# Reshaping a minibinder for a bacterial GAF domain

The surface this binder covers is a patchwork of helices and loops, where proline, leucine and valine lie among acidic side chains and arginines. It belongs to a GAF domain-containing protein from Bacilli.

Target sequence: MERLSEWLMGYQAKWGCDFLGIAMDVAAEDAPKEIRWLHVAGNRSEAYKNIRLQVGRGIAGMVWKTARTQLDEHIYQQPDKLVEYPIARTEKLQTALAAPVMEDKEVQAVLMSGYREDHSFSALERQQLEAAAAELSQLLRK

Starting binder, with 78 residues: SEEIEEQIRIILRAMEKTLKVVRAYLNGDSEAANFIWYEPPDDSAAREAGFSAFIEDMAEIFAEQFERLREKIEEEQQ

Co-folded model of the target and the binder:
């Protein structure tokens, strides 16, 4: 766990994003999934610890459901998204890019980069996030 | 104008979602936890704090949306 926090802080510093977080399932093996933000960097409060998501809810829950990278832009201009995105409310995120952390065809976690201002994620930035998500998958096996 | 009408639709949709979350919270529906944060559901103080935080967040968000709407209306009136 300390290794993941150091890993996360390293990437947050390298990319310069305002927020970087790892969401993971904490439910018992035969219980419905409960997705929580277990490791974060750049957070301005501890409120992320209280966020609990089902699959298909919030940014992390939707990425978990679709197994596809999701971009959300201009979040504070879209109050209907703000109702559904507690992490964006608590961390004041305007733009977020979230990628699934995959093992085979299963989602193991969600890695999300966020900015508190309008930010245009380039194709290179998306590739970098997805590559980091693949690296994280290897770290989680160990 | 179409821009003002679109903003109205967005605000209405957000208000409807917000009130559905409030109703879920009042009914003890676990669905509410997806939108409002609180520690274990059997801790009434934490549950109330999470709901209050959600309401405060949405009140601020709607206030900003109404201000944006007012500004757009004034712009059209020149």
């Amino acid at each position: 766990m300390e290794r993941l926090s150091e890993w996360l802080m390293g990437y947050q510093a390298k990319w310069g994003c305002d927020f970087l977080g790892i969401a993971m399932d904490v439910a018992a093996e035969d219980a419905p999934k409960e997705i929580r933000w277990l490791h974060v960097a750049g957070n301005r409060s501890e409120a992320y610890k209280n966020i609990r998501l089902q699959v298909g809810r919030g940014i992390a829950g939707m990425v978990w459901k679709t197994a596809r990278t999701q971009l959300d832009e201009h979040i504070y201009q879209q109050p209907d998204k703000l109702v559904e995105y507690p992490i964006a409310r608590t961390e004041k995120l305007q733009t977020a890019l979230a990628a699934p952390v995959m093992e085979d065809k299963e989602v193991q976690a969600v890695l999300m980069s966020g900015y508190r201002e309008d930010h245009s994620f380039s194709a290179l930035e998306r590739q970098q996030l997805e590559a980091a998500a693949a690296e994280l998958s290897q770290l989680l096996r160990k | 104008s179409e821009e003002i009408e679109e903003q109205i639709r967005i605000i209405l949709r957000a208000m409807e979602k917000t009130l559905k979350v409030v109703r879920a919270y009042l009914n003890g529906d676990s669905e509410a936890a997806n939108f409002i944060w609180y520690e274990p559901p059997d801790d009434s103080a934490a549950r109330e704090a999470g709901f209050s935080a959600f309401i405060e967040d949405m009140a601020e968000i709607f206030a900003e949306q109404f201000e944006r709407l007012r500004e757009k209306i004034e712009e059209e009136q020149q």

Every structure and binding effect here, however plausible, is computed rather than measured. Each trial makes changes to the reference, meaning the best binder so far.

## Trial 1: Ala14Arg and Glu39Ser

The predicted binding verdict is much worse. Ala14, in the binder's first helix, sits against target Pro79 and Asp80, while binder loop residue Glu39 forms a salt bridge with target Arg36. The variant cannot be placed reliably, so crowding by the bulky arginine is only a guess.

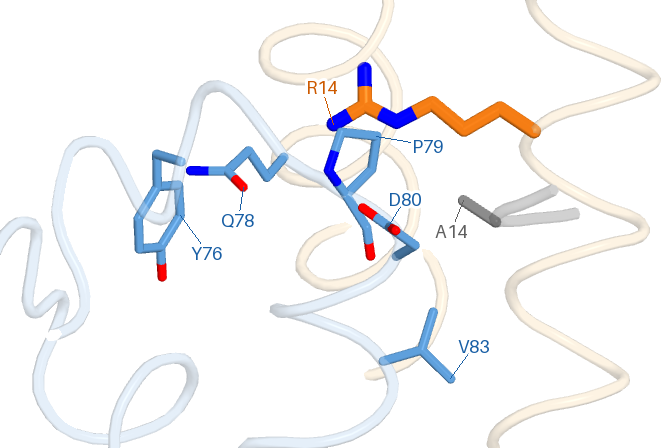
Ala14Arg laid onto the reference pose near target Pro79 and Asp80, with the old side chain gray, the new one orange and target residues blue. In every panel, a dashed line is a polar contact in that particular model; the description keeps to bonds found in a majority of the models.

## Trial 2: Ile10Ser, Arg13Ser and Phe35Tyr

We'd expect this variant to bind far more weakly than the reference. Binder Ser10 gains a hydrogen bond to target Asp80, but Arg13's salt bridge there disappears. In the binder's second helix, Tyr35 keeps target Arg57 while losing Val83, Glu84 and Arg89. Either loss could contribute.

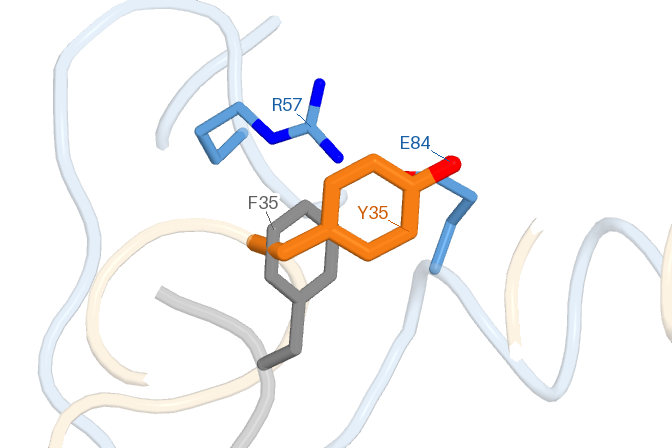
Phe35Tyr near target Arg57 and Glu84, with the old binder laid onto the new pose.

## Trial 3: Lys17Arg, Val21Thr and Glu39Tyr

With these changes, binding is expected to fall sharply. Binder Arg17 preserves the salt bridge to target Glu84 but not lysine's packing across Asp80, Val83 and Glu84, suggesting that charge is only part of the job. Binder Thr21 loses a faint contact with target Val83, and Tyr39 trades the target Arg36 salt bridge for contact with Arg52.

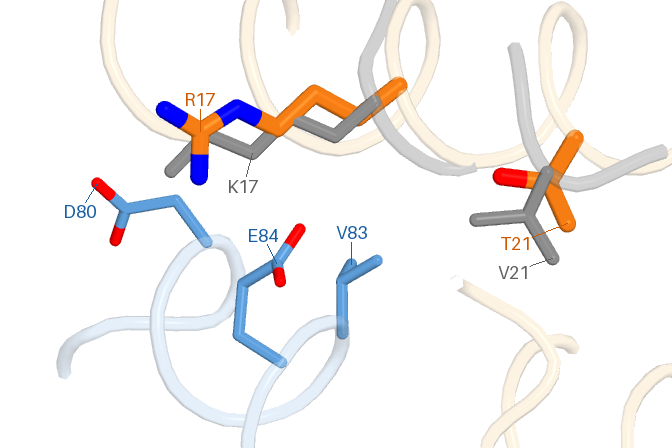
Lys17Arg and Val21Thr beside target Asp80, Val83 and Glu84.

## Trial 4: Tyr38Phe and Asp57Thr

Modelled binding worsens greatly, and no dependable arrangement emerges. Binder Tyr38 bonds to target Arg52 through its backbone, which phenylalanine could also do. That makes the likelier culprit the removal of Asp57, a third-helix residue whose charge complements target Arg89.

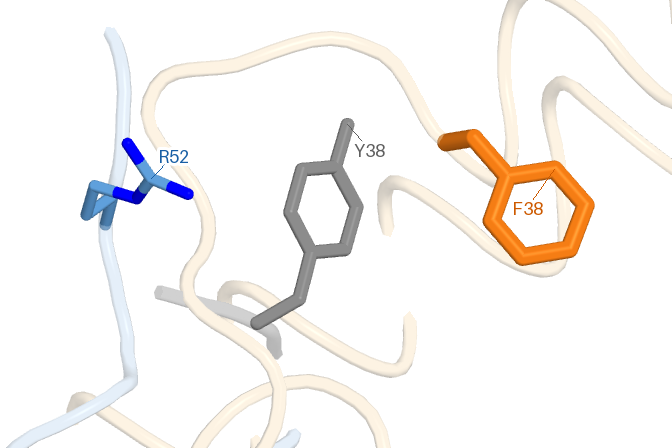
Tyr38Phe laid onto the reference pose beside target Arg52.

## Trial 5: Tyr38Leu, Glu39Leu and Met58Leu

Here we'd expect much weaker binding than the reference's. The binder loop's backbone bond moves from target Arg52 to Asn50, and its salt bridge to target Arg36 goes. Binder Leu58 only grazes target Val83, perhaps because branched leucine lacks methionine's flexible reach.

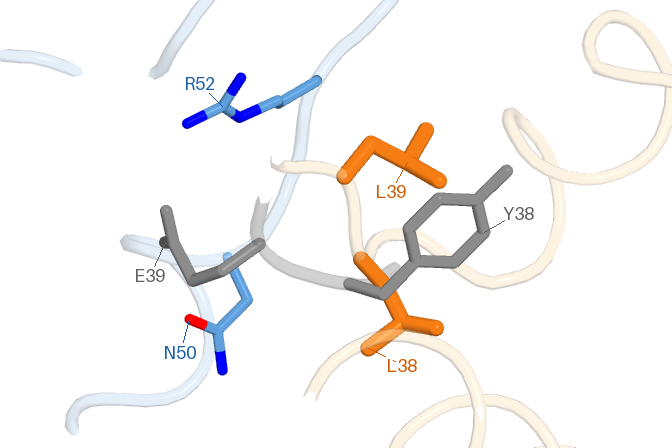
Glu39Leu and Tyr38Leu near target Asn50 and Arg52, with the old binder laid onto the new pose.

## Trial 6: Arg13Tyr, Phe54Ala and Gln65Asp

Binding is expected to drop steeply. In the reference, binder Arg13 pairs with target Asp80, Phe54 leans on target Arg89, and Gln65 bonds to the backbone of target Tyr76. Alanine cannot supply a ring's broad surface, but the variant's placement is too uncertain to establish a cause.

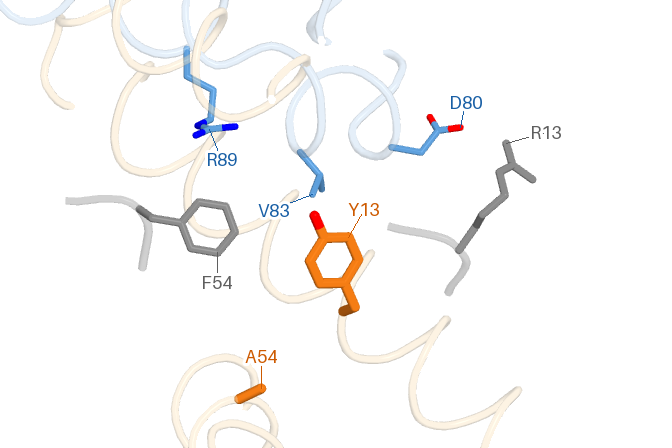
Arg13Tyr and Phe54Ala laid onto the reference pose near target Asp80, Val83 and Arg89.

## Trial 7: Phe35Trp, Ile36Arg and Glu60Tyr

The computed verdict is that binding probably worsens. Binder Trp35 holds none of phenylalanine's contacts, and neighbouring Asn34 loses its hydrogen bonds to target Gln54. The larger ring may not fit. Binder positions 36 and 60 have at most glancing contacts before and after.

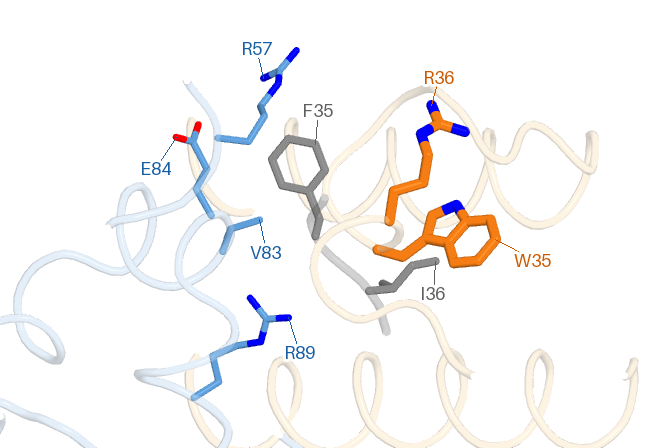
Phe35Trp and Ile36Arg with target Arg57, Val83, Glu84 and Arg89.

## Trial 8: Arg13Ser, Phe54Val and Arg68Asp

For this variant we'd expect far weaker binding. The changes remove the binder's charged partner for target Asp80, shrink its cover over target Arg89, and reverse a charge near target Tyr76 and Gln77. Without a trustworthy complex, their effects cannot be separated.

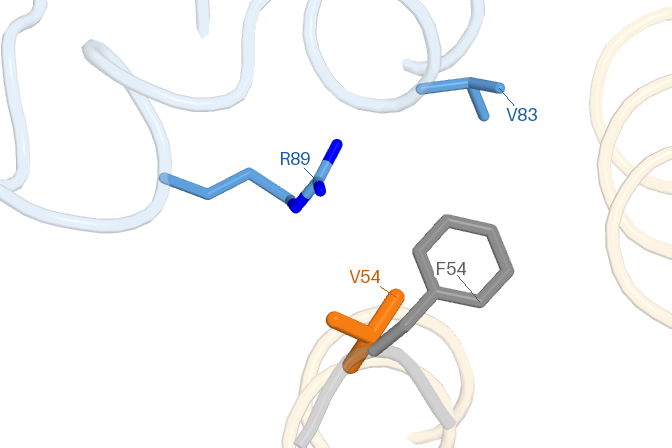
Phe54Val with target Val83 and Arg89.

## Trial 9: Gln7Met and Gln65Ala

Binding is expected to increase, and this variant replaces the starting design as the reference. Binder position 7 makes no lasting target contact either way. Ala65 gives up glutamine's hydrogen bond to the backbone of target Tyr76, but binder Arg68 takes over that role, possibly because alanine leaves it room. Binder Trp37 also gains contact with target Ala47 and Thr90.

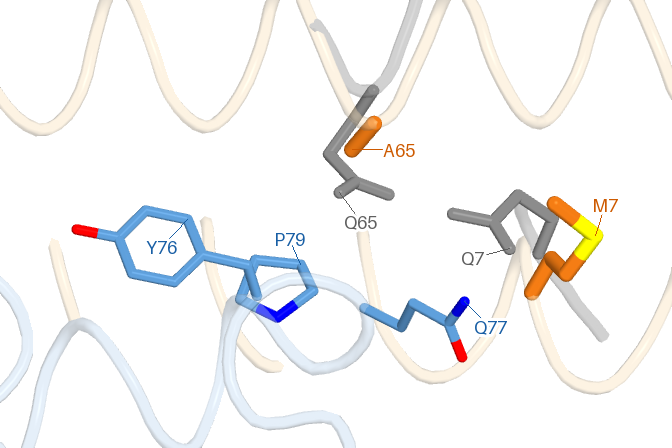
Gln65Ala and Gln7Met with target Tyr76, Gln77 and Pro79.

## Trial 10: Glu16Gly, Ala33Asn and Phe35Tyr

Predicted binding improves, and all three changes carry forward. Binder Gly16 stays off the interface, and Asn33 merely brushes target Arg52. Unlike in trial 2, Tyr35 keeps target Val83, Glu84 and Arg89 and lets go of Arg57, so its fit seems to depend on context. A new salt bridge between binder Asp42 and target Arg52 may help.

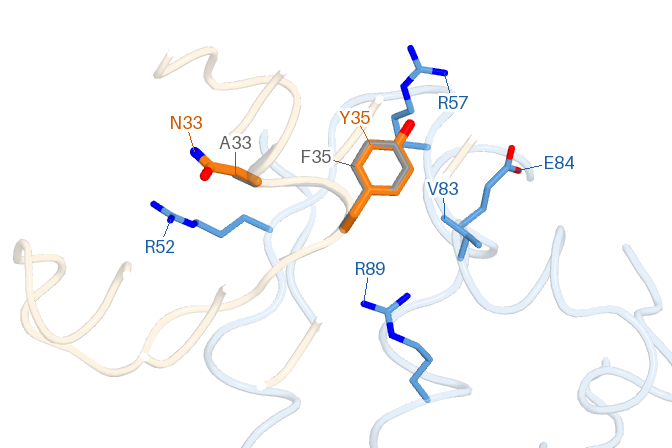
Phe35Tyr and Ala33Asn among target Arg52, Arg57, Val83, Glu84 and Arg89.

## Trial 11: Asn34Ser and Phe54His

We'd expect binding well below the reference's. Binder Ser34 finds backbone bonds at target Arg52 and Gln54 but loses asparagine's packing against Gln54 and Arg57. Binder His54 hardly reaches target Arg89, and binder Lys17 loses its packing too. The new hydrogen bonds apparently cannot replace a close fit.

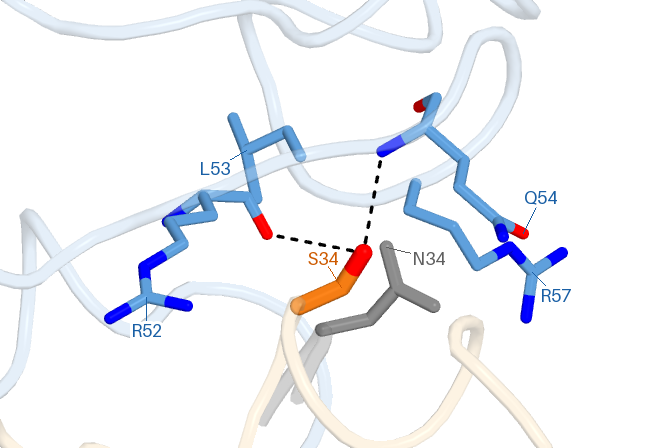
Asn34Ser beside target Arg52, Leu53, Gln54 and Arg57.

## Trial 12: Arg23Gly, Trp37Pro and Glu39Pro

Binding is expected to rise, making this the new reference. Binder position 23 lies outside the interface. Pro37 retains only target Asn50 and Ile51 from tryptophan's wider footprint, and Pro39 drops a hydrogen bond to target Asn50. At target Arg52, binder Tyr38's backbone bond returns while Asp42's salt bridge goes. Prolines restrict backbone motion and may hold the loop in a useful shape.

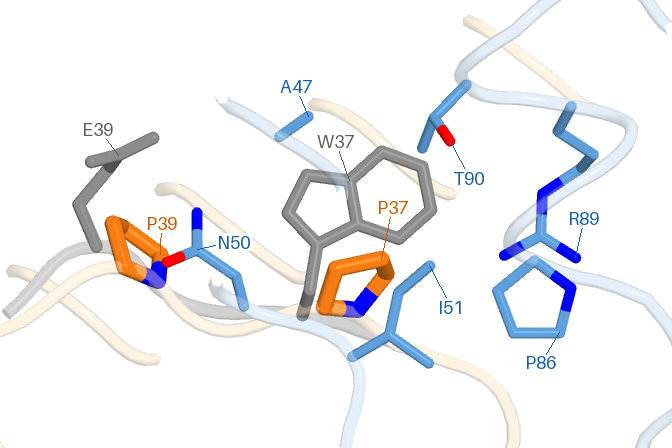
Trp37Pro and Glu39Pro with target Ala47, Asn50, Ile51, Pro86, Arg89 and Thr90.

## Trial 13: Phe54Tyr and Ile61Gln

The modelled verdict is worse binding. Binder Tyr54 still rests against target Arg89, whereas Gln61 loses target Pro79 and Arg89, keeping Leu82 and adding Tyr76. A polar amide probably suits this largely nonpolar spot less well than isoleucine.

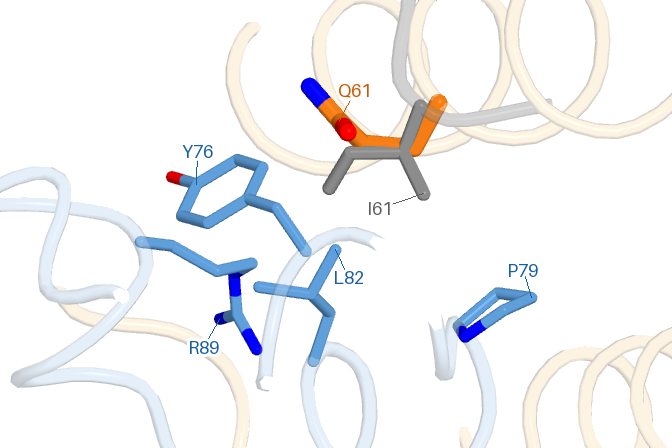
Ile61Gln among target Tyr76, Pro79, Leu82 and Arg89.

## Trial 14: Arg13Ser, Gly23Ala and Tyr38Ile

We'd expect binding on par with the reference, which stays in place. Binder Ser13 forfeits the salt bridge to target Asp80, Ala23 remains clear of the target, and Ile38 shifts its backbone bond from target Arg52 to Asn50. Binder Asp42 pairs with target Arg52 again and Pro37 reaches target Pro86, which may compensate.

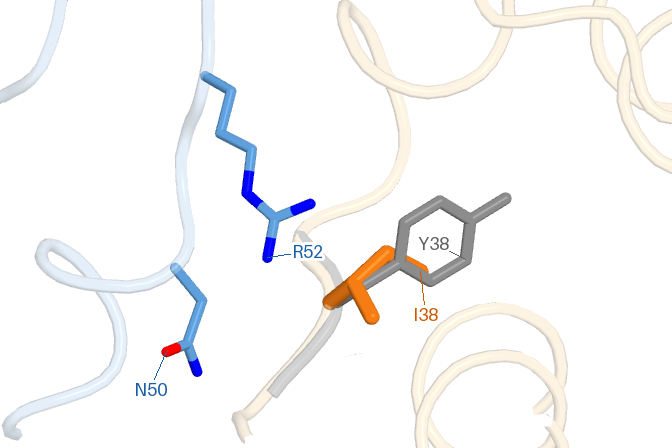
Tyr38Ile beside target Asn50 and Arg52.

## Trial 15: Asn34Leu and Phe54Glu

Binding is expected to decrease substantially. Binder Leu34 touches target Leu53 and Gln54, but its side chain cannot form hydrogen bonds. Binder Glu54 gains a salt bridge to target Arg89 as binder Asp57 loses its own, so the aromatic ring seems to be surrendered for little return.

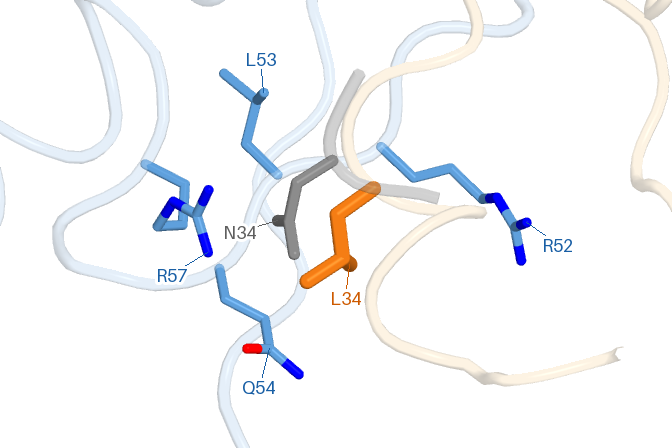
Asn34Leu beside target Arg52, Leu53, Gln54 and Arg57.

## Trial 16: Asn34Asp and Phe54Glu

Predicted binding is far worse. Binder Asp34 still touches target Gln54 but loses the hydrogen bonds, plausibly because aspartate has asparagine's shape without its donor group. Binder Glu54 again pairs with target Arg89, and since it also appears in trial 15, it could account for much of both declines.

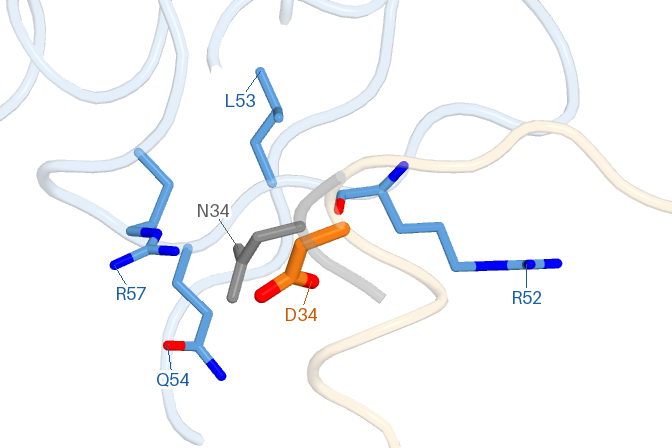
Asn34Asp beside target Arg52, Leu53, Gln54 and Arg57.

## The resulting design

The best design comes from trial 12 and is predicted to bind far better than the start. It carries Gln7Met, Glu16Gly, Arg23Gly, Ala33Asn, Phe35Tyr, Trp37Pro, Glu39Pro and Gln65Ala.

Final sequence: SEEIEEMIRIILRAMGKTLKVVGAYLNGDSEANNYIPYPPPDDSAAREAGFSAFIEDMAEIFAEAFERLREKIEEEQQ

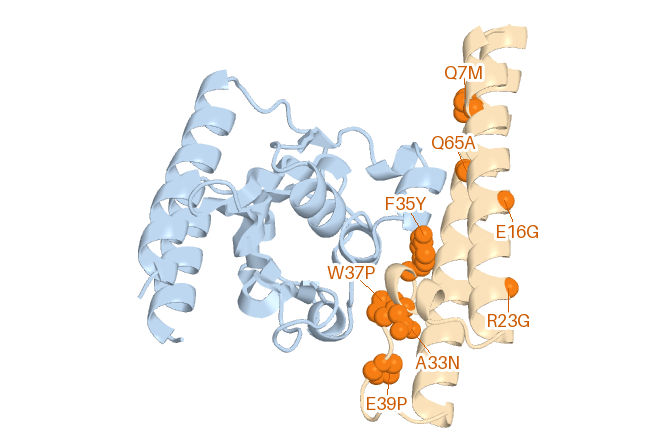
The final complex, with the target pale blue, the binder pale orange and side chains that differ from the start as orange spheres.

## What this target wants

Because the changes came in groups, preferences at single positions are inferences. The predictions favor close nonpolar cover of target Pro79, Leu82 and Val83, supplied by binder Ile10, a small Ala14, Met58, Ile61 and phenylalanine or tyrosine at 35. Around that patch they favor complementary charges: binder Lys17 with target Glu84, Glu31 with target Arg57, and Asp57 with target Arg89, which also lies against binder Phe54's ring. Binder Arg13's bridge to target Asp80 appears dispensable in at least one setting.

The favored binder also has an amide at 34 to hydrogen-bond with target Gln54, a small residue at 65 with Arg68 reaching the backbone of target Tyr76, and prolines at 37 and 39 flanking a backbone bond to target Arg52.

The predictions argue against bulk at binder position 14, a polar residue at 61, replacing Asn34, Phe54 or Asp57, and probably tryptophan at 35. They give little reason to trade established packing for a new hydrogen bond or salt bridge.